Client: The target is a GntR-family transcriptional regulator-like protein from Bacillales, possibly just one domain: MTMDFSRDKPIYSQLVDRICGDILKGQILLGDRLPSVREYAVETGVNVNTVQRVYKELEAMNITETKRGQGTFITTNEERIEGLRDDMKNKLAESFLTSIEALGFSKEEMLVVLKNKA

The starting binder is this nanobody: EVQLVESGGGLVQAGGSLRLFCAASGFTVSDYIVAWLRQAPGKRREWVALILSDGSTKYAKSVKDRFTISRDNAKNTVSLQMNSLKPEDTAIYFCAKPGSRRQLGKVSWGQGTQVTVSS

A model of the two together, with the target as the first chain:
């Protein structure tokens, strides 16, 4: 798997967002087993330390669960996944509002722009 | 080669029942999670039910107590019994399995089977 990352944000946060997005889109199934850190690093071409950080972040977010002697798995907690959907929408909205404020754009004018995009 | 083939869809009156089947080849259904997901027109694909390799099951709140996922290891199939069907259950239903151990996000999908529930 070849990953293409933006230079504007840390790779670990882009990977976290991508994994979470894939879960919400059904492209990563609930209950699926994570590959080992080394396996995932090889698959993605991403540094082992970065993958370690990605896995720690996912567990801290309660998106993954470690089962002793069996590995780490995507949660099957439905309520957490619905919460994740809301969390990601809110995070994007906050980032968007911060960015437009820094450029001097109002929320109202940007809502018109968004409405006109196809 | 891994293949999943859904069947059993159709048109049914509200309150009725259908049983969907997922015939698997290229893997053993008891070795993996197998999930049912659905996608209604204009909506995102959402999970419905899953059966874990140890046989335990989980259900979306919208279908809990109405749908039952089960596995037939001898036939290498997974099925979804759908009772008390509602018009909002209308969707294309897909079965899915995760990719190999090293390939997070390489889900194998079936082509889907249409379920239409008339009011």
């Amino acid at each position: 798997m070849t990953m293409d990352f933006s230079r504007d944000k840390p790779i670990y946060s882009q990977l976290v967002d991508r994994i979470c997005g894939d879960i919400l889109k059904g492209q990563i199934l609930l209950g699926d087993r994570l590959p080992s850190v080394r396996e995932y690093a090889v698959e993605t071409g991403v540094n082992v330390n970065t993958v370690q950080r990605v896995y720690k972040e996912l567990e801290a977010m309660n998106i993954t669960e470690t089962k002793r002697g069996q590995g780490t798995f995507i949660t099957t907690n439905e309520e957490r996944i619905e919460g994740l959907r809301d969390d990601m929408k809110n995070k994007l909205a906050e980032s968007f509002l911060t960015s437009i404020e820094a450029l001097g754009f109002s929320k109202e004018e940007m809502l018109v722009v968004l409405k006109n995009k196809a | 080669e891994v293949q999943l083939v859904e069947s059993g869809g159709g048109l049914v009156q509200a309150g009725g029942s259908l049983r969907l089947f997922c015939a698997a080849s290229g893997f053993t259904v008891s070795d993996y999670i197998v999930a049912w997901l659905r996608q209604a027109p204009g909506k995102r694909r959402e999970w419905v039910a899953l059966i874990l390799s140890d046989g335990s099951t989980k259900y979306a709140k919208s279908v809990k107590d109405r749908f039952t996922i089960s596995r037939d290891n001898a036939k290498n199939t997974v099925s979804l019994q759908m009772n008390s069907l509602k018009p909002e259950d209308t969707a294309i239903y897909f079965c899915a399995k995760p990719g190999s151990r090293r390939q997070l996000g390489k889900v194998s999908w079936g082509q889907g089977t249409q379920v239409t529930v008339s009011s």

Where do they meet?

Consultant: Mainly along the target's Gly26–Pro35 loop and neighbouring helices. Numbering runs sequentially along each chain, without an antibody scheme. In the binder's third binding loop, CDR3, Ala96, Pro98 and Val107 gather around target Leu29, while Leu104 rests against target Ile28, Pro35 and Tyr40. In its framework, Trp47 and Trp109 cover target Leu30 and Gly26, and Arg44 and Lys61 form salt bridges with target Glu82 and Glu79. All structures and binding effects here are computed, and would need testing by experiment.

Client: Call the best binder so far the baseline. Should we expect Ile33Val+Arg102Gly to bind less well than the starting one?

Consultant: No, better binding is predicted, and it becomes the baseline. In CDR1, Val33 keeps isoleucine's contact with target Gly31. In CDR3, Gly102 gives up a salt bridge to target Glu39, while binder Leu50 gains contact with target Thr76. The nanobody may settle more comfortably, but neither edit can be credited alone.

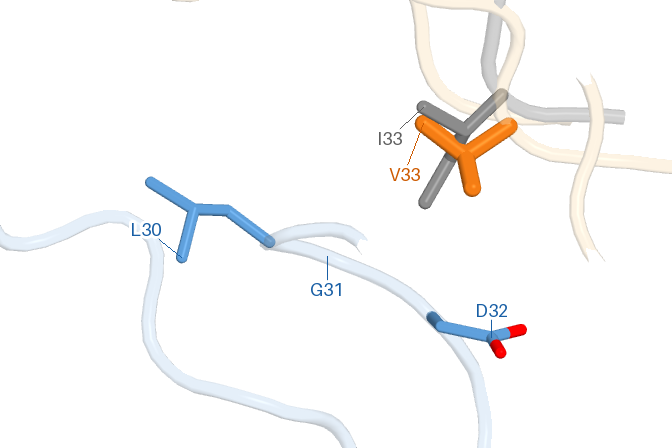
Ile33Val beside target Leu30, Gly31 and Asp32, with the old side chain gray, the new one orange and target residues blue. Dashes in these pictures mark polar contacts in a single prediction; the text follows the consensus of the predictions, so the two can differ.

Client: If the baseline acquires Val107Ala, which way does binding move?

Consultant: Downward, the prediction says. Valine lies against target Gln27 and Leu29. Alanine keeps the Leu29 contact and makes a backbone hydrogen bond with Gln27, which apparently does not repay the lost packing in this setting.

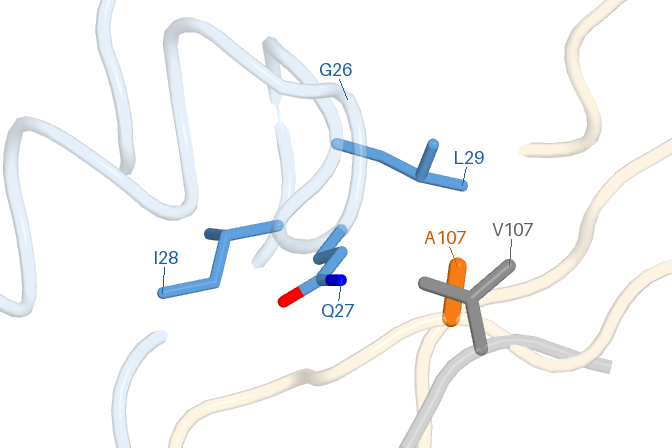
Val107Ala beside target Gln27 and Leu29.

Client: Does Leu50Asn+Gly102His make the binder less sticky?

Consultant: Yes, it is predicted to be less sticky. In CDR2, Asn50 exchanges packing against target Leu30 and Thr76 for a hydrogen bond to Leu30's backbone, and His102 hydrogen-bonds to target Glu39. Polar groups must shed water to pair up, so these bonds may bring little net gain.

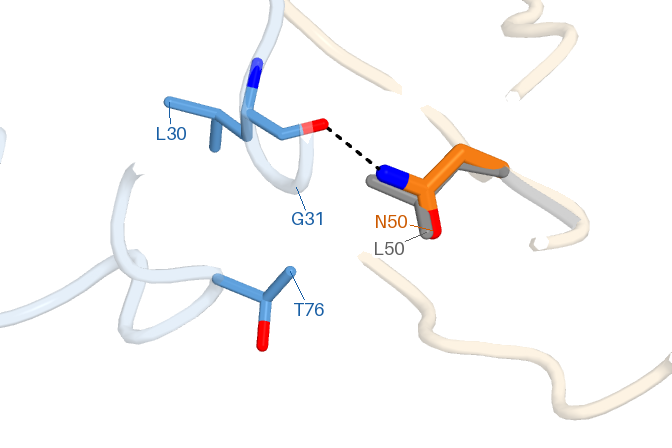
Leu50Asn beside target Leu30, Gly31 and Thr76.

Client: Is weaker binding predicted for Val33His+Leu50Trp+Gln103Trp?

Consultant: Yes, far weaker binding is predicted. In the baseline, Val33 meets target Gly31, Leu50 meets target Leu30 and Thr76, and Gln103 grazes target Pro35. The larger rings might crowd these spots, but the variant cannot be placed reliably, so its contacts are unknown.

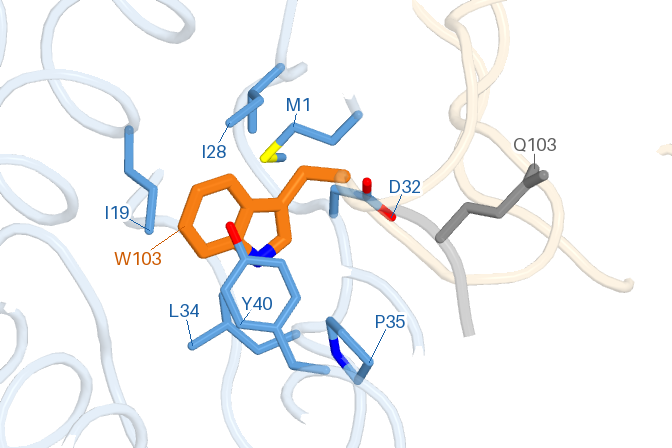
Gln103Trp, overlaid on the earlier design's pose, near target Ile28, Pro35 and Tyr40.

Client: Suppose the baseline takes Leu50Gln+Arg101Lys+Leu104Arg. Where does binding go?

Consultant: Sharply downward in the prediction, with no dependable bound arrangement. Lys101 preserves a positive charge that sits near target Arg33 in the baseline, while both leucines give way to polar side chains. Arginine seems ill suited to the target's greasy Ile28, Pro35 and Tyr40 patch, though this round does not isolate it.

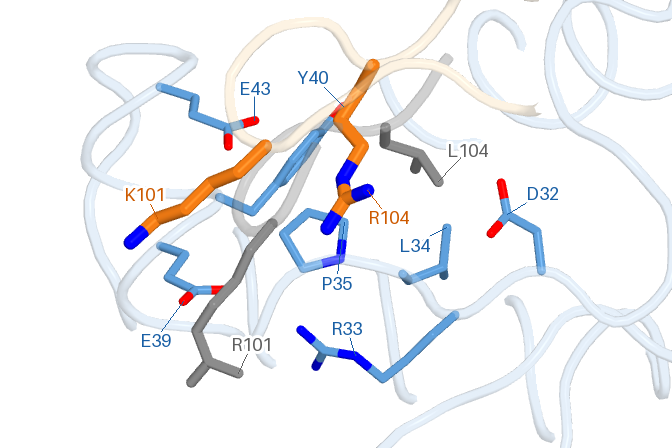
Leu104Arg and Arg101Lys near target Arg33, Pro35 and Tyr40.

Client: Is the binder less sticky with Gly99Ser?

Consultant: Yes, by prediction. Neither residue at this CDR3 position touches the target steadily, but binder Ala96 loses its contact with target Leu29. Glycine may permit a loop shape that serine disfavors.

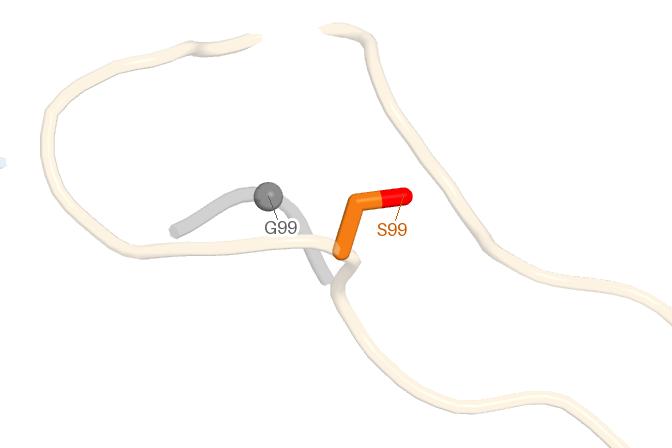
Gly99Ser, with no target residue close enough to draw.

Client: Should Val33Trp+Lys97Val bind less well than the baseline?

Consultant: Yes, much weaker binding is expected, and no trustworthy complex emerges. Val33 sits against target Gly31, where tryptophan may not fit. Lys97 only brushes target Leu29, but replacing it could disturb the base of CDR3.

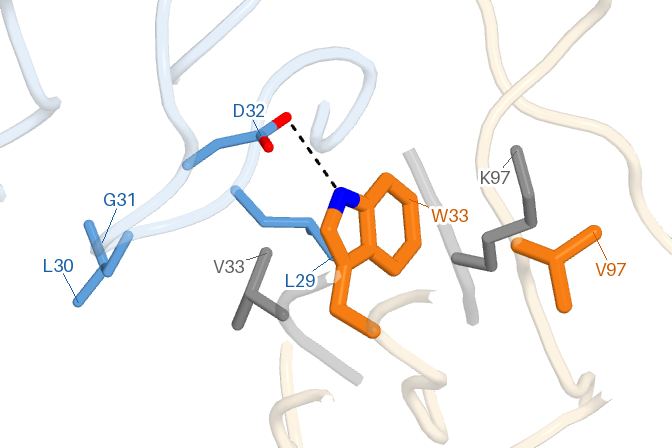
Val33Trp+Lys97Val beside target Leu29 through Asp32.

Client: Which direction would Leu104Ile take binding?

Consultant: Downward, as modelled. Isoleucine retains target Ile28, Pro35 and Tyr40 and adds Leu34, so the contacts do not explain the drop. Branching closer to the backbone may fit this patch less well.

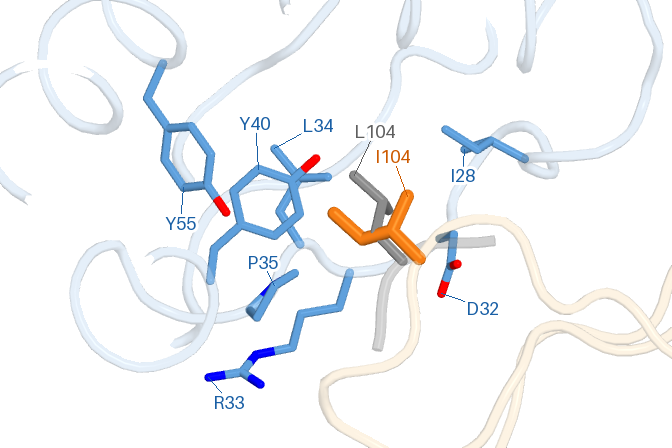
Leu104Ile among target Ile28, Leu34, Pro35 and Tyr40.

Client: Does Gly102Asp reduce stickiness?

Consultant: Yes, the predicted loss is large, leaving no credible placement. Gly102 lies just within reach of target Pro35, Glu39 and Glu43. Aspartate would bring negative charge beside those glutamates, making repulsion a plausible cause, perhaps along with lost flexibility.

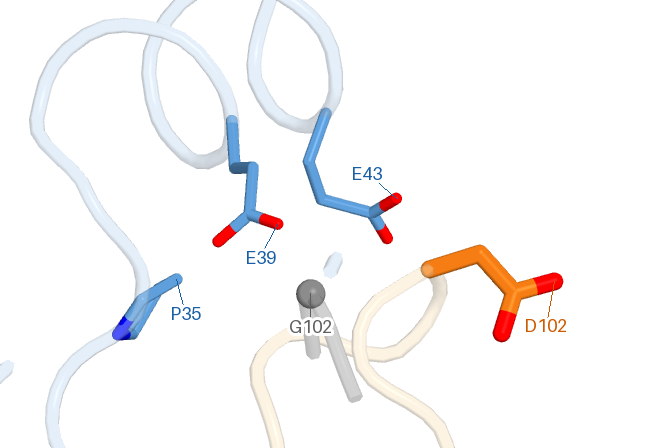
Gly102Asp, overlaid on the earlier design's pose, near target Pro35, Glu39 and Glu43.

Client: And if the baseline acquires Pro98Ser, how does binding move?

Consultant: Probably nowhere; the prediction is about flat, so the baseline stands. Serine keeps proline's contact with target Asp32 but lets go of target Leu29. Binder Val33 picks that contact up, possibly compensating.

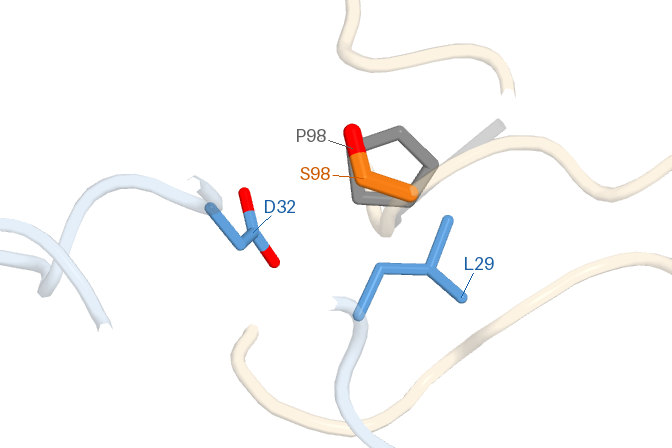
Pro98Ser beside target Leu29 and Asp32.

Client: With Leu50Phe+Leu52Asn, does the binder become less sticky?

Consultant: Yes, far less in the prediction, and its position is unresolved. Leu50 normally rests on target Leu30 and Thr76, with Leu52 skimming target Gly31. A rigid ring, a new polar group, or both could upset this face of CDR2.

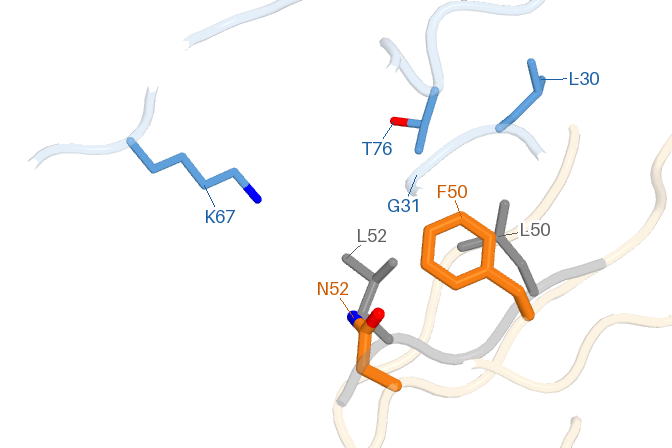
Leu50Phe+Leu52Asn near target Leu30, Gly31 and Thr76.

Client: Is weaker binding expected with Val33Thr+Pro98Ser+Gln103His?

Consultant: No, comparable binding is predicted, and the edits are not kept. Positions 33 and 98 lose their close packing on the target loop and only graze its Leu29 and Asp32. Meanwhile His103 reaches target Glu43 and binder Leu104 adds target Leu34, so gains and losses may cancel.

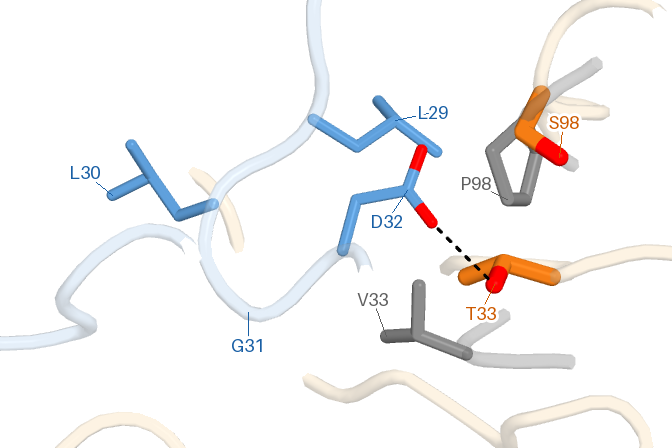
Val33Thr and Pro98Ser beside target Leu29 through Asp32.

Client: Where would Leu50Trp+Leu104Met+Lys106Val send binding?

Consultant: Downward, it is predicted. Trp50 still meets target Leu30 and Thr76, and Met104 extends leucine's contacts to target Ile19 and Leu34. However, Val106 loses lysine's contact with target Met1, and binder Trp47 leaves target Glu78. Touching more of one patch need not improve the whole fit.

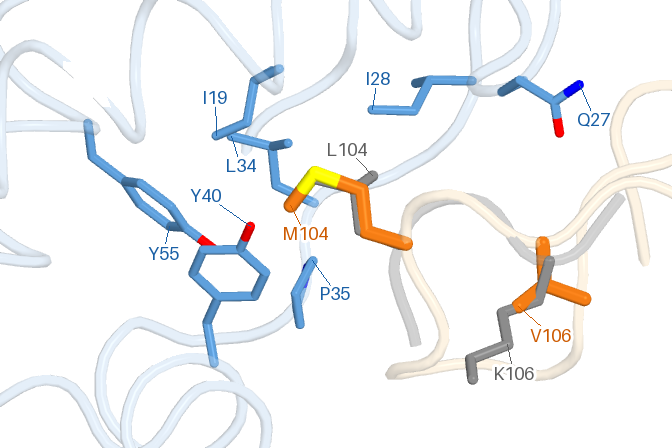
Leu104Met and Lys106Val near target Ile19, Gln27, Ile28 and Tyr40.

Client: Is Val33Arg+Lys58His any less sticky?

Consultant: Yes, a steep loss is computed, with no reliable structure to inspect. The baseline has Val33 against target Gly31 and Lys58 against target Thr76. A long, charged arginine may be hard to accommodate at that loop, though either edit could be responsible.

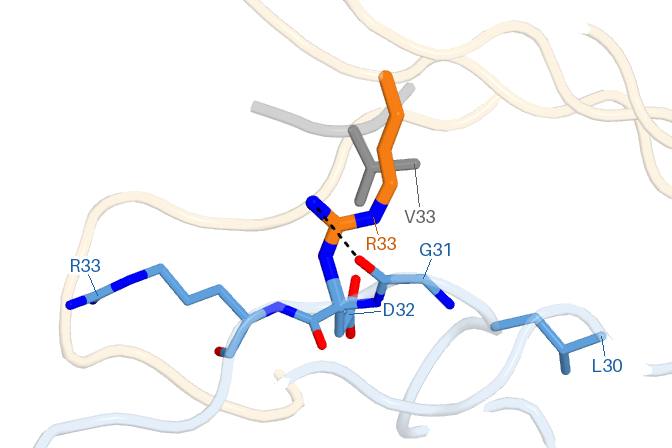
Binder Val33Arg near target Gly31, Asp32 and Arg33.

Client: Should we expect Ser53Thr+Pro98Ser+Val107Ala to bind less well?

Consultant: No, better binding is expected, and all three edits join the baseline. Position 53 in CDR2 has no steady target contact before or after. Ser98 holds target Leu29 and Asp32 as proline does, and Ala107 again makes a backbone hydrogen bond with target Gln27, while binder Leu50 loses target Thr76.

Alone, Pro98Ser is predicted to be neutral and Val107Ala harmful. Either the edits cooperate or Thr53 helps indirectly; the contacts do not settle which.

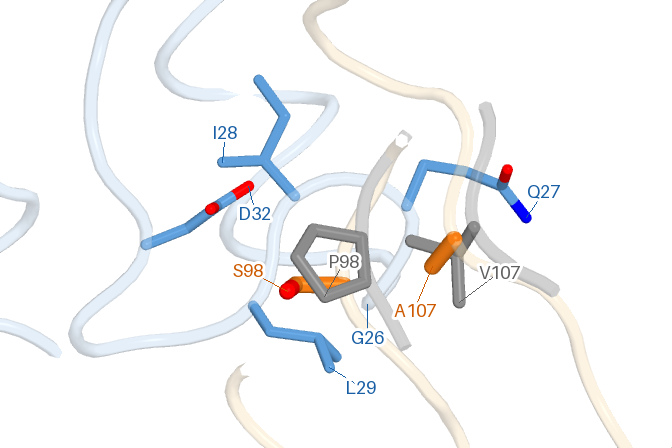
Val107Ala and Pro98Ser beside target Gln27, Leu29 and Asp32.

Client: If this baseline gains Ser98Leu+Gly105Phe, which way does binding go?

Consultant: Far downward in the prediction, with no convincing fit. Ser98 sits against target Leu29 and Asp32, and Gly105 skirts target Gln27 and Ile28. There may be too little room for bulky replacements.

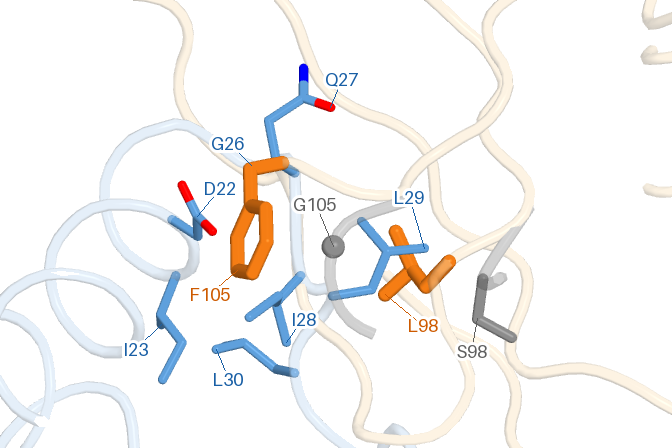
Ser98Leu+Gly105Phe, overlaid on the earlier design's pose, near target Gln27, Ile28 and Leu29.

Client: Does Val33Glu+Leu50Tyr+Lys106His leave the binder less sticky?

Consultant: Yes, as modelled. New hydrogen bonds do appear: Glu33 and Tyr50 to the backbones of target Asp32 and Leu30, and His106 to target Asp22. But Glu33 replaces a neutral valine with negative charge beside target Asp32, and binder Ser98 loses target Leu29. Those costs may outweigh the bonds.

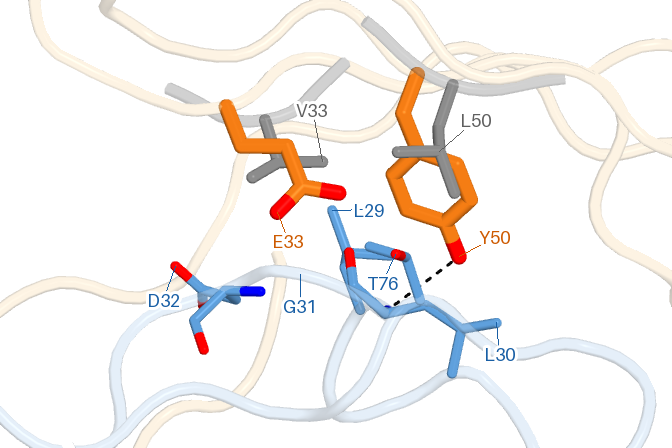
Val33Glu and Leu50Tyr near target Leu29, Leu30 and Asp32.

Client: Is Val33Thr+Leu104Val expected to bind less well?

Consultant: Yes, weaker binding is predicted. Thr33 loosens valine's hold on target Leu29 and Gly31. The shorter Val104 gains target Leu34 but misses target Ile19, which leucine reaches in this baseline, and binder Ser98 slips off target Leu29. Poorer nonpolar packing is a reasonable reading.

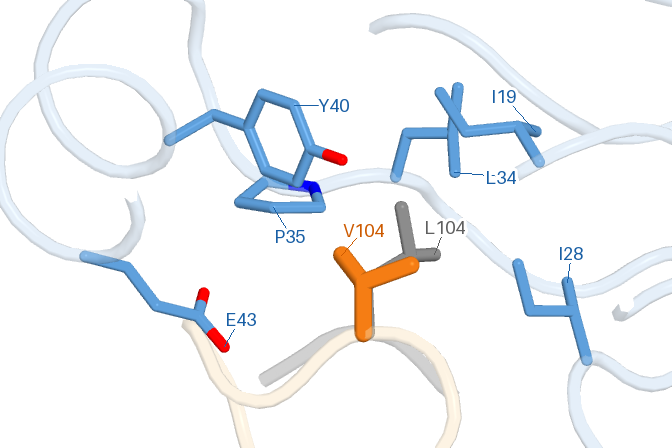
Leu104Val among target Ile19, Ile28, Leu34, Pro35 and Tyr40.

Client: Suppose the baseline acquires Ser100Pro. Which direction then?

Consultant: Upward, the prediction says, and the edit is kept. Neither serine nor proline contacts the target steadily, yet elsewhere binder Gln103 now leans on target Glu43, binder Leu104 makes a backbone hydrogen bond to that glutamate, and binder Trp109 bonds to the backbone of target Gly26. Proline restricts the backbone and may hold CDR3 in a useful shape.

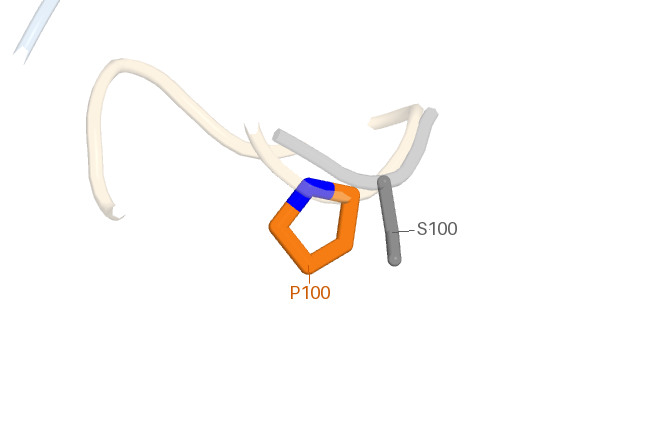
Ser100Pro, with no target residue near enough to show.

Client: Which design comes out best overall?

Consultant: The one carrying Ile33Val+Ser53Thr+Pro98Ser+Ser100Pro+Arg102Gly+Val107Ala. It is predicted to bind far better than the start, with moderate confidence in its modelled interface.

Its sequence is: EVQLVESGGGLVQAGGSLRLFCAASGFTVSDYVVAWLRQAPGKRREWVALILTDGSTKYAKSVKDRFTISRDNAKNTVSLQMNSLKPEDTAIYFCAKSGPRGQLGKASWGQGTQVTVSS

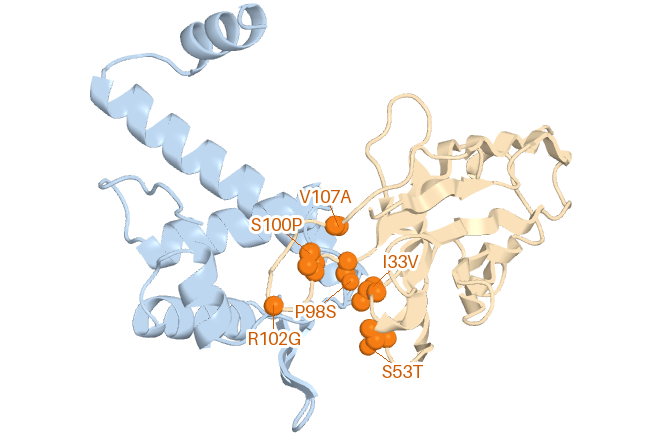
The whole final complex, with the target pale blue, the binder pale orange and side chains that differ from the start as orange spheres.

Client: What does this target want from a binder?

Consultant: The predictions favor a close fit around its Gly26–Pro35 loop. Binder Leu104 fills the hydrophobic patch of target Ile19, Ile28, Pro35 and Tyr40, where even isoleucine fares worse. Binder Leu50 covers target Leu30 and Thr76; every variant replacing it falls behind, though always with other edits aboard. Compact residues at binder positions 33, 98 and 107 line the loop, with Ala107 favored only in combination. Gly99, Pro100 and Gly102 appear to suit the shape of CDR3.

Around that core, binder Trp47 and Trp109 supply packing, and Arg44 and Lys61 pair with target Glu82 and Glu79, although no round tests them. The predictions argue against negative charge at binder position 102 and, less directly, against bulky or charged residues at 33 and added bulk at 98 or 105. They generally favor preserving snug nonpolar contacts over trading them for side-chain hydrogen bonds.